# Recognition of a DUF3310 domain-containing protein by an antibody Fv

The target is a DUF3310 domain-containing protein: MAVRALDVQEGGDHYKNLVIQPVEYIHKNGIGFCEGSAIKYLTRWRSKGGIEDLRKAKHFIDLLIEMEQGKKEAK

The starting Fv, with VH and VL each numbered sequentially: VH: QVQLVQSGAEVKKPGSSVKVSCKASGGSFRDYVISWVRQAPGQGLEWMGGIMPYFGTANYAQKFQGRVTITADESTSTAYMELSSLRSEDTAVYYCARLTSATYAPEFWGQGTLVTVSS VL: DIQMTQSPSSLSASVGDRVTITCRASQSDIDALNWYQQKPGKAPKLLIYAETNLQSGVPSRFSGSGSGTDFTLTISSLQPEDFATYYCQQASDTSSTFGQGTKVEIK

In silico complex, binder last:
Amino acid sequence: MAVRALDVQEGGDHYKNLVIQPVEYIHKNGIGFCEGSAIKYLTRWRSKGGIEDLRKAKHFIDLLIEMEQGKKEAK
Amino acid sequence: QVQLVQSGAEVKKPGSSVKVSCKASGGSFRDYVISWVRQAPGQGLEWMGGIMPYFGTANYAQKFQGRVTITADESTSTAYMELSSLRSEDTAVYYCARLTSATYAPEFWGQGTLVTVSS
Amino acid sequence: DIQMTQSPSSLSASVGDRVTITCRASQSDIDALNWYQQKPGKAPKLLIYAETNLQSGVPSRFSGSGSGTDFTLTISSLQPEDFATYYCQQASDTSSTFGQGTKVEIK
Repeated sequence: MAVRALDVQEGGDHYKNLVIQPVEYIHKNGIGFCEGSAIKYLTRWRSKGGIEDLRKAKHFIDLLIEMEQGKKEAK
Repeated sequence: QVQLVQSGAEVKKPGSSVKVSCKASGGSFRDYVISWVRQAPGQGLEWMGGIMPYFGTANYAQKFQGRVTITADESTSTAYMELSSLRSEDTAVYYCARLTSATYAPEFWGQGTLVTVSS
Repeated sequence: DIQMTQSPSSLSASVGDRVTITCRASQSDIDALNWYQQKPGKAPKLLIYAETNLQSGVPSRFSGSGSGTDFTLTISSLQPEDFATYYCQQASDTSSTFGQGTKVEIK
């Protein structure tokens, strides 16, 4: 299975070939930092960071869960 | 509407420390990054570090590692930057800024705090 | 830390000119490249986020481009209000670096 040219990017342009740019979606919808980071890493992992981006996405989801559980416990 | 209000101007002697506060209002303090950026007179912008307030974990620019401490108090929605061992070249306007979403781009800036270091 | 080198450090231009400012990163593993405008006595204003995305309320004569280590801010037709200093910024979840700035002056 060949890697398409659109799946490999460097630097700050790893989103150029998407129909909808994920950072624009995140920014314009005011999506929070943890949620937005997870979306960003899930969108780009095949073209940039590979498995490590999946680990980063999981990390930010875990942080978000921890934050939300802390809000409930403080109430 | 997010607002960042910083503590007032300070005059300090060489060798002392300064602690600048940044109080956030009009949004959630917990789910974004507060960053600190300074600008010496006639000079460019210099990133000092940042913090995610809920987790209290800060990251620092290498130049300031060991002299700067960034903290946050979630209960008062306030972030702090403390710079120690002040020198005359630390004279600058110090800004806090909020990083919105995963763009890492400060969108909201405090008014700036002038710190003057002189004998 | 990643170094950001901006060129030129200053330029003179006339209203209506096309202005190009470049920024080079010392490493290609940056997460986002952002552009700011600053006028004297004011905090910086975000123009472009994540290389190419125009911030709300910023005129369409501003555009960003580039990838890898080389990035460009373009003003297609310079206006009187565009005389200011411009900064690039690389940013990630753990670090950030600004370029040294480019002052755009009226000729």

All structures and outcomes here come from computation, and no affinity has been measured.

## Round 1

VL S28Q + D31Y + Y49H is predicted to weaken binding greatly, so the starting design remains the incumbent, the best so far. No reliable binding mode emerges for the mutant. Originally, VL S28 hydrogen-bonds to target G11 backbone to backbone, and framework VL Y49 lies against target E24 and H27. VL D31 forms salt bridges with target K40 and R44 and a hydrogen bond with Y41. Removing that charge is a plausible cause, though the mutations are not separated.

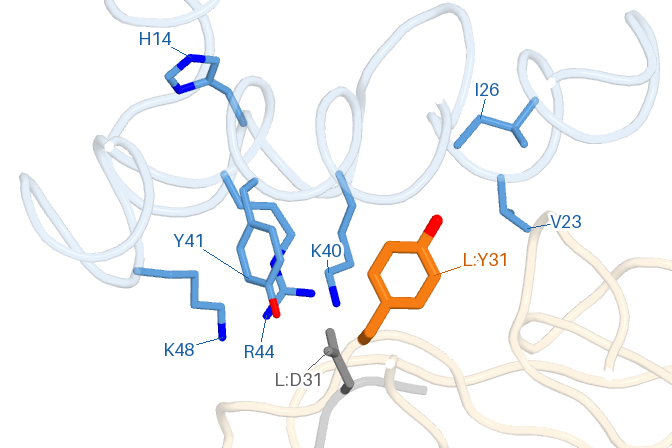
VL D31Y near target K40, Y41 and R44, with the old side chain gray, the new one orange and target residues blue. Here and below, any dashes link polar atoms that lie close in one sampled model; the text counts only contacts that most of the models share.

## Round 2

VH R30Q + D31L + F55I ranks level with the incumbent and is not kept. In CDR-H1, position 30 moves from target K71 to M67, while L31 removes a negative charge near target E35 and meets C34 and M67. In CDR-H2, F55 covers target L63, E66 and M67, but the smaller isoleucine reaches only L63. Gains and losses may cancel.

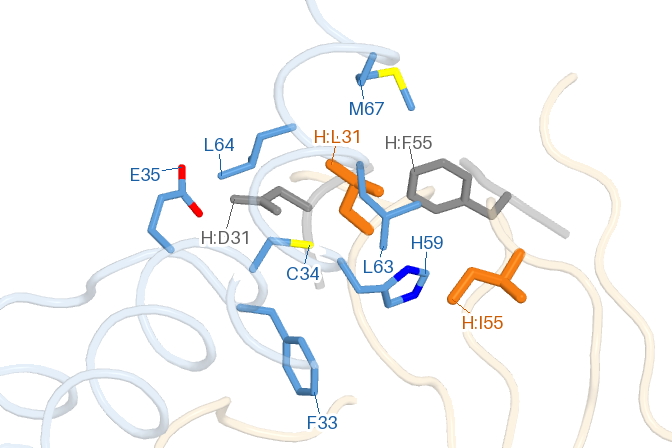
VH D31L and F55I beside target C34, E35, L63 and M67.

## Round 3

VH F55Y + A102L is expected to be a weaker binder and is dropped. Its placement on the target is uncertain, so only the old contacts offer clues. VH A102, in CDR-H3, sits against target G36 and K40. Glycine lets a partner approach a helix closely, and leucine may be too large for that approach.

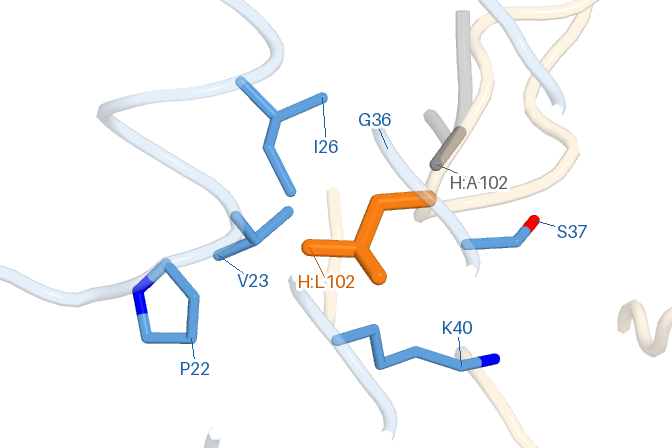
VH A102L with target V23, I26, G36 and K40.

## Round 4

VH F55Y alone leaves predicted binding about the same, and the incumbent stays. The ring keeps target L63 and trades E66 and M67 for H59. Since the added hydroxyl is tolerated, A102L becomes the likelier source of the loss in round 3.

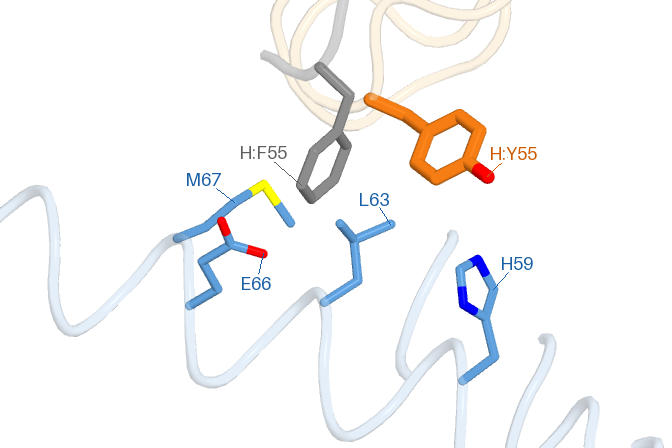
VH F55Y alongside target H59, L63, E66 and M67.

## Round 5

With VH Y54I + VL Y49W, the design ranks worse and is set aside. VH Y54 normally rests on target M67, and VL Y49 on target E24 and H27. One ring gives way to a branched chain and the other grows. Either could spoil the fit, but the mutant's modelled position is too doubtful to say which.

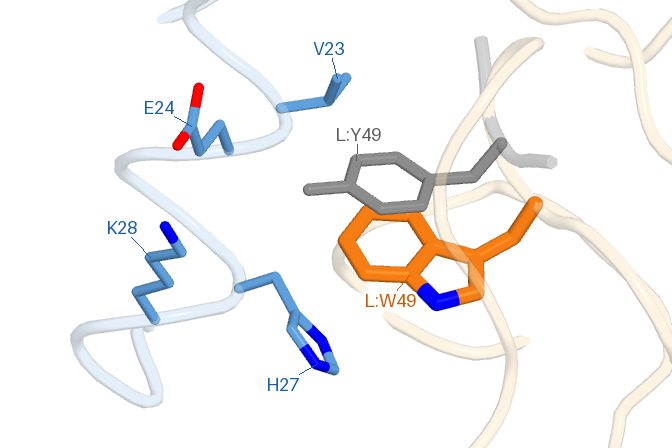
VL Y49W near target V23, E24, H27 and K28.

## Round 6

VH P106L + VL N53L is predicted to strengthen binding and becomes the incumbent. In CDR-L2, N53 only grazes target V23 and E24, whereas leucine settles against E24, presumably along the nonpolar stem of its side chain. VH 106 makes no lasting contact before or after, although replacing proline could change how CDR-H3 bends.

Elsewhere, VH L99 gains target F33 and VL E51 pairs with target K16, while a few other contacts lapse. Neither mutation can be credited alone.

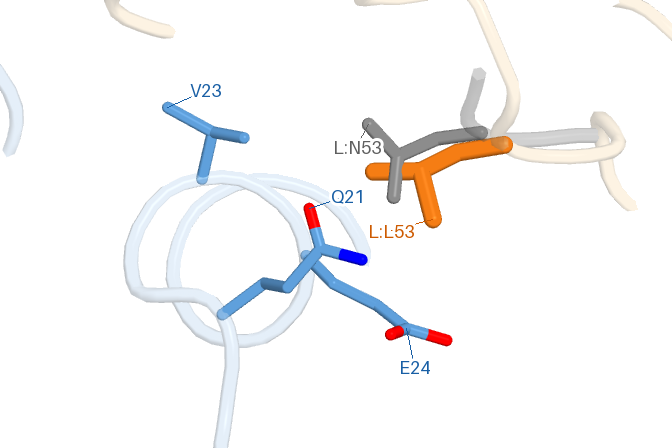
VL N53L next to target Q21, V23 and E24.

## Round 7

VL D93Y is expected to hurt and is not adopted. This CDR-L3 aspartate forms a salt bridge with target K56, which tyrosine exchanges for packing against target F33 and F60. The bridge from VL E51 to target K16 also disappears, as does the contact of VH S101 with target H27. In this setting, the aromatic contacts apparently do not repay those losses.

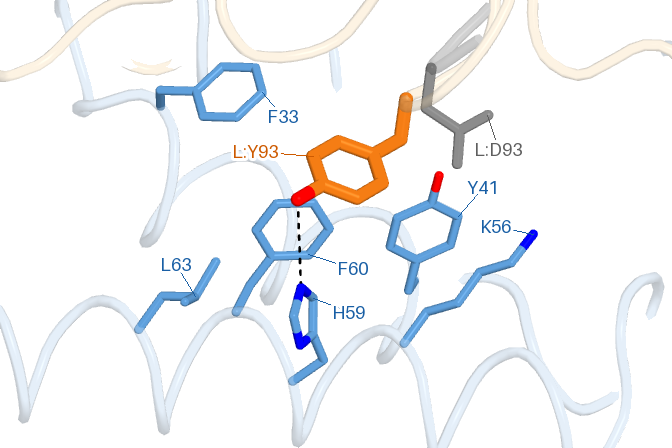
VL D93Y among target F33, K56 and F60.

## Round 8

VH M52F + VL A32T + VL D93Y ranks better, and all three mutations are carried forward. VH M52 only brushes target F33 and C34, but phenylalanine packs against both and against M67, a good match for a ring. VL 32 goes from no steady contact to a light touch on target K40. VL Y93 again gives up target K56 for F33 and F60.

The Fv also shifts, bringing VH Y32 onto target F33 and VH S101 into a hydrogen bond with the target G32 backbone. Since D93Y alone ranks worse, the gain appears to need one or both companions, perhaps because they help aromatic rings gather around F33.

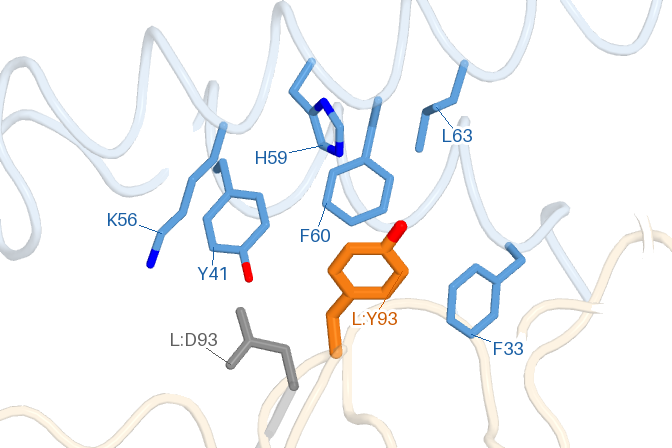
VL D93Y with target F33, K56, H59 and F60.

## Round 9

VH R30S + VH Y104F + VL Y93M makes no clear difference to the ranking, so the incumbent holds. VH S30 loses target K71. VH F104 gives up tyrosine's hydrogen bonds to target S37 and Y41, but retains F33 and adds F60. VL M93 keeps target F33 and F60 and reaches L63. Both positions still offer nonpolar surface, and new bonds elsewhere, including a salt bridge from VL D31 to target K56, may offset the losses.

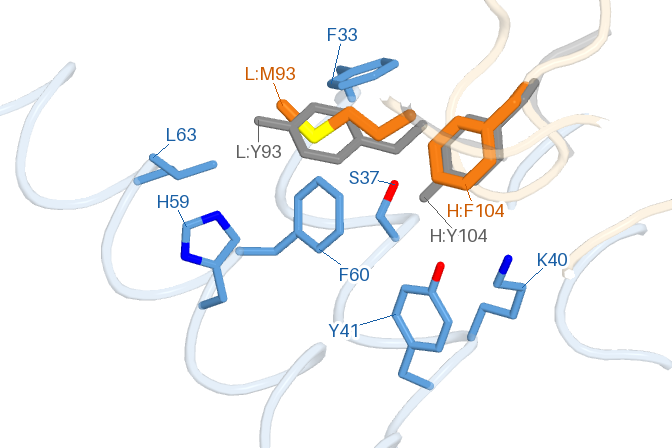
VH Y104F and VL Y93M around target F33, S37, Y41 and F60.

## Round 10

VH F55Y + VH Y104D + VL Y93K is expected to be a much weaker binder and is rejected. VH Y55 keeps target L63 and hydrogen-bonds to H59, but leaves E66 and M67. VH D104 loses all steady contact, and VL K93 abandons target F33 and F60 and puts a positive charge near K56. The Fv shifts, with VH Y32 and L99 also leaving target F33. Because F55Y alone is neutral in an earlier background, the two charges replacing rings are the likelier cause.

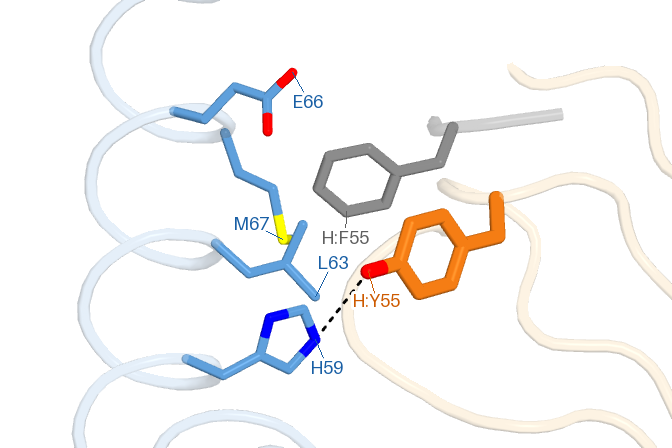
VH F55Y beside target H59, L63, E66 and M67.

## Round 11

VH F52L + A102L + T103L ranks far worse, leaving the incumbent in place. No dependable complex is predicted. The mutations remove the ring lying on target F33, C34 and M67 and enlarge two CDR-H3 residues. VH A102 fits against target I26 and K40, with a backbone hydrogen bond to the latter, and VH T103 rests on target V23. Crowding at 102 would agree with round 3, though the other mutations may contribute.

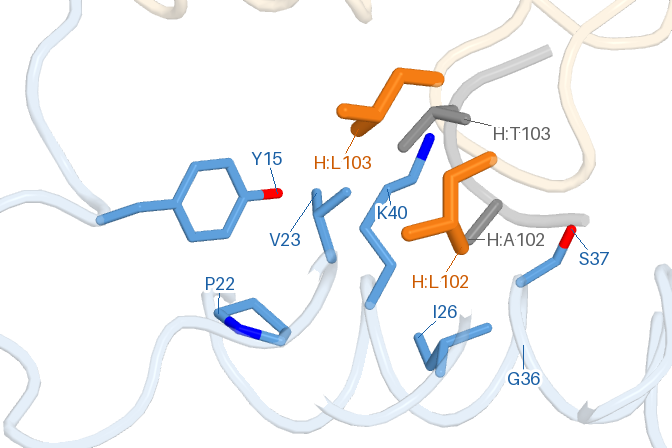
VH A102L and T103L facing target V23, I26 and K40.

## Round 12

Predicted binding is essentially unchanged by VH Y54F, which is not retained. Phenylalanine preserves the contact with target M67 and adds E66. The hydroxyl therefore seems dispensable when the ring remains.

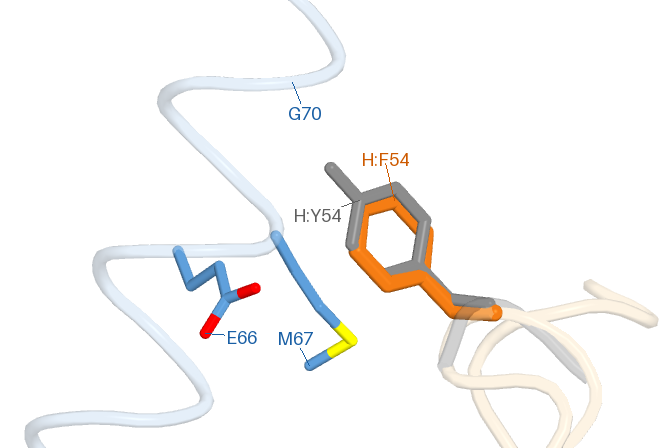
VH Y54F by target E66, M67 and G70.

## Round 13

VH T100S + VL L53F is predicted to weaken binding and is discarded. Without its methyl group, VH 100 leaves target H27 and only skims F33. VL F53 extends from target E24 to Q21 and V23 as well. The lost H27 contact may matter, or the ring may suit this largely polar patch poorly. Broader contact does not by itself ensure a better ranking.

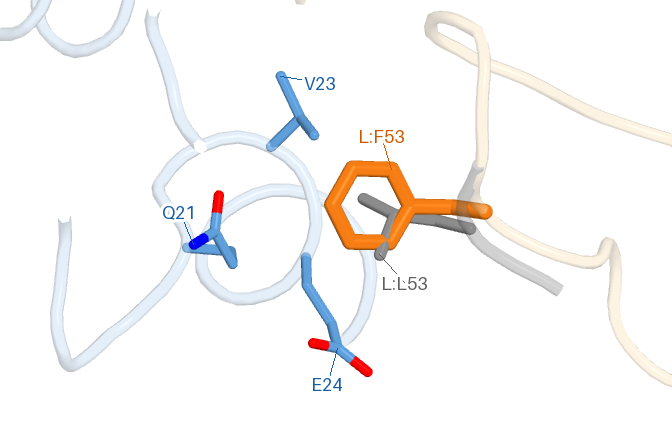
VL L53F against target Q21, V23 and E24.

## Round 14

VH T103S is expected to help and gives a new incumbent. Serine makes less contact with target V23 than threonine does, but VH A102 and VL Y49 now pack against that valine, and VH S101 gains a hydrogen bond to the target S37 backbone. Removing one methyl group seems to let the neighbors seat more closely.

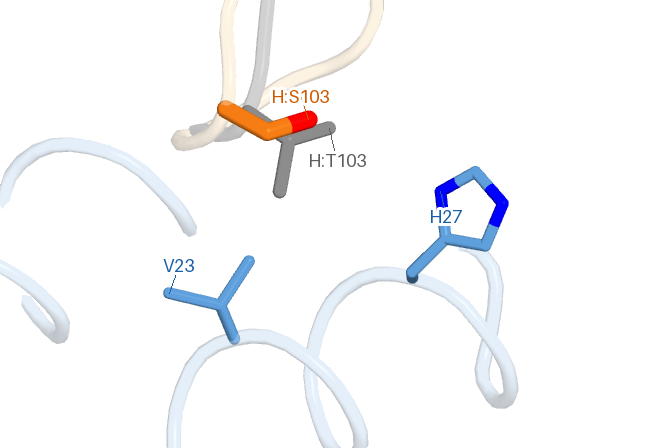
VH T103S near target V23 and H27.

## Round 15

VH F52Y + VL S28I + VL Y49R ranks much worse, and the incumbent stands. VH Y52 keeps target F33 but loses C34 and M67, suggesting that a hydroxyl fits this nonpolar site badly. VL R49 packs against and hydrogen-bonds to target H27 but gives up V23. VL 28 has no stable contact in either form, which points toward the other two mutations without distinguishing between them.

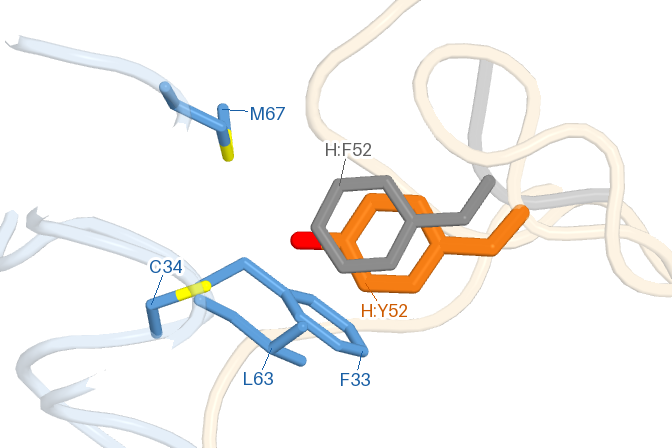
VH F52Y among target F33, C34, L63 and M67.

## Round 16

A large loss of binding is predicted for VH R30T + VH E107D + VL Y93R, which is not kept. VH T30 removes a positive charge near target K71 but retains only faint contact there, and VH D107 loses a marginal touch on target H27. VL Y93 packs against target F33, H59 and F60 and hydrogen-bonds to H59, whereas arginine keeps only F60. VH Y32 also leaves target G32 and F33. As in round 10, a positive charge at VL 93 is suspect, though not tested alone.

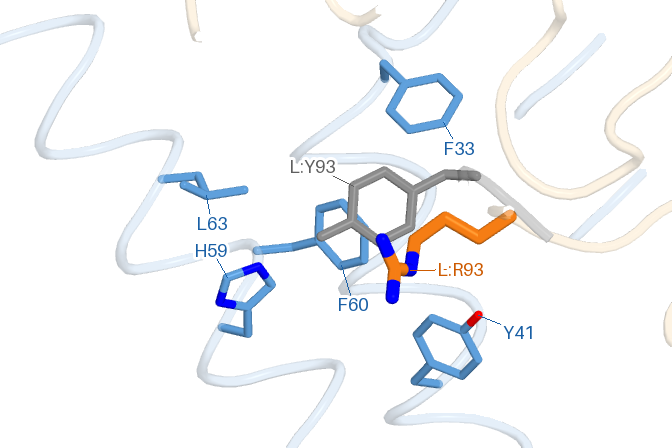
VL Y93R with target F33, H59 and F60.

## What the target asks of a binder

The best design comes from round 14, has a confidently modelled interface and ranks far better than the start. It carries VH M52F + T103S + P106L and VL A32T + N53L + D93Y.

Its sequence is: VH: QVQLVQSGAEVKKPGSSVKVSCKASGGSFRDYVISWVRQAPGQGLEWMGGIFPYFGTANYAQKFQGRVTITADESTSTAYMELSSLRSEDTAVYYCARLTSASYALEFWGQGTLVTVSS VL: DIQMTQSPSSLSASVGDRVTITCRASQSDIDTLNWYQQKPGKAPKLLIYAETLLQSGVPSRFSGSGSGTDFTLTISSLQPEDFATYYCQQASYTSSTFGQGTKVEIK

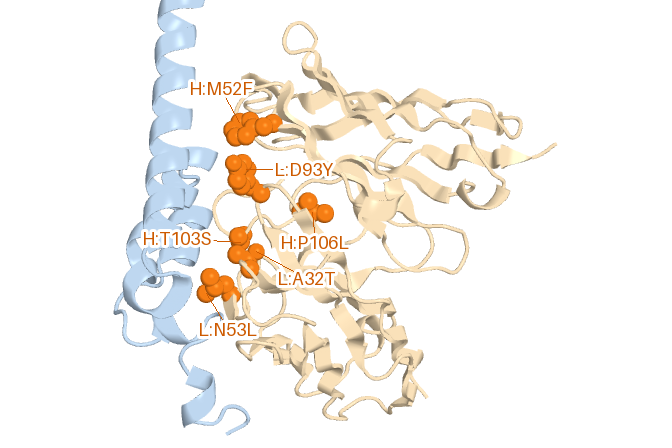
The final complex, with the target pale blue, the Fv pale orange and side chains that differ from the start as orange spheres.

The predictions favor a nonpolar enclosure for target F33, built from VH Y32, V33, F52, L99 and Y104 and VL Y93. Phenylalanine at VH 104 and methionine at VL 93 are tolerated in combination, whereas designs that introduce charge there rank far worse. Tyrosine at VL 93 is favored only in company with the other round 8 mutations. Along the target helix bearing L63 and M67, phenylalanine suits VH 52, while VH 54 and 55 accept either phenylalanine or tyrosine.

Near target V23, I26 and K40, the predictions favor small CDR-H3 residues: alanine at VH 102 and serine at 103, with S101 bonding to the target backbone. Around target V23, E24 and H27, they favor keeping VH T100, VL Y49 and VL L53. The polar anchor is VL D31, whose negative charge meets target K40 and R44.

The changes to avoid, on evidence mostly from combined mutations, are bulk at VH 102, charge beside target F33 and F60, and loss of the VL 31 aspartate.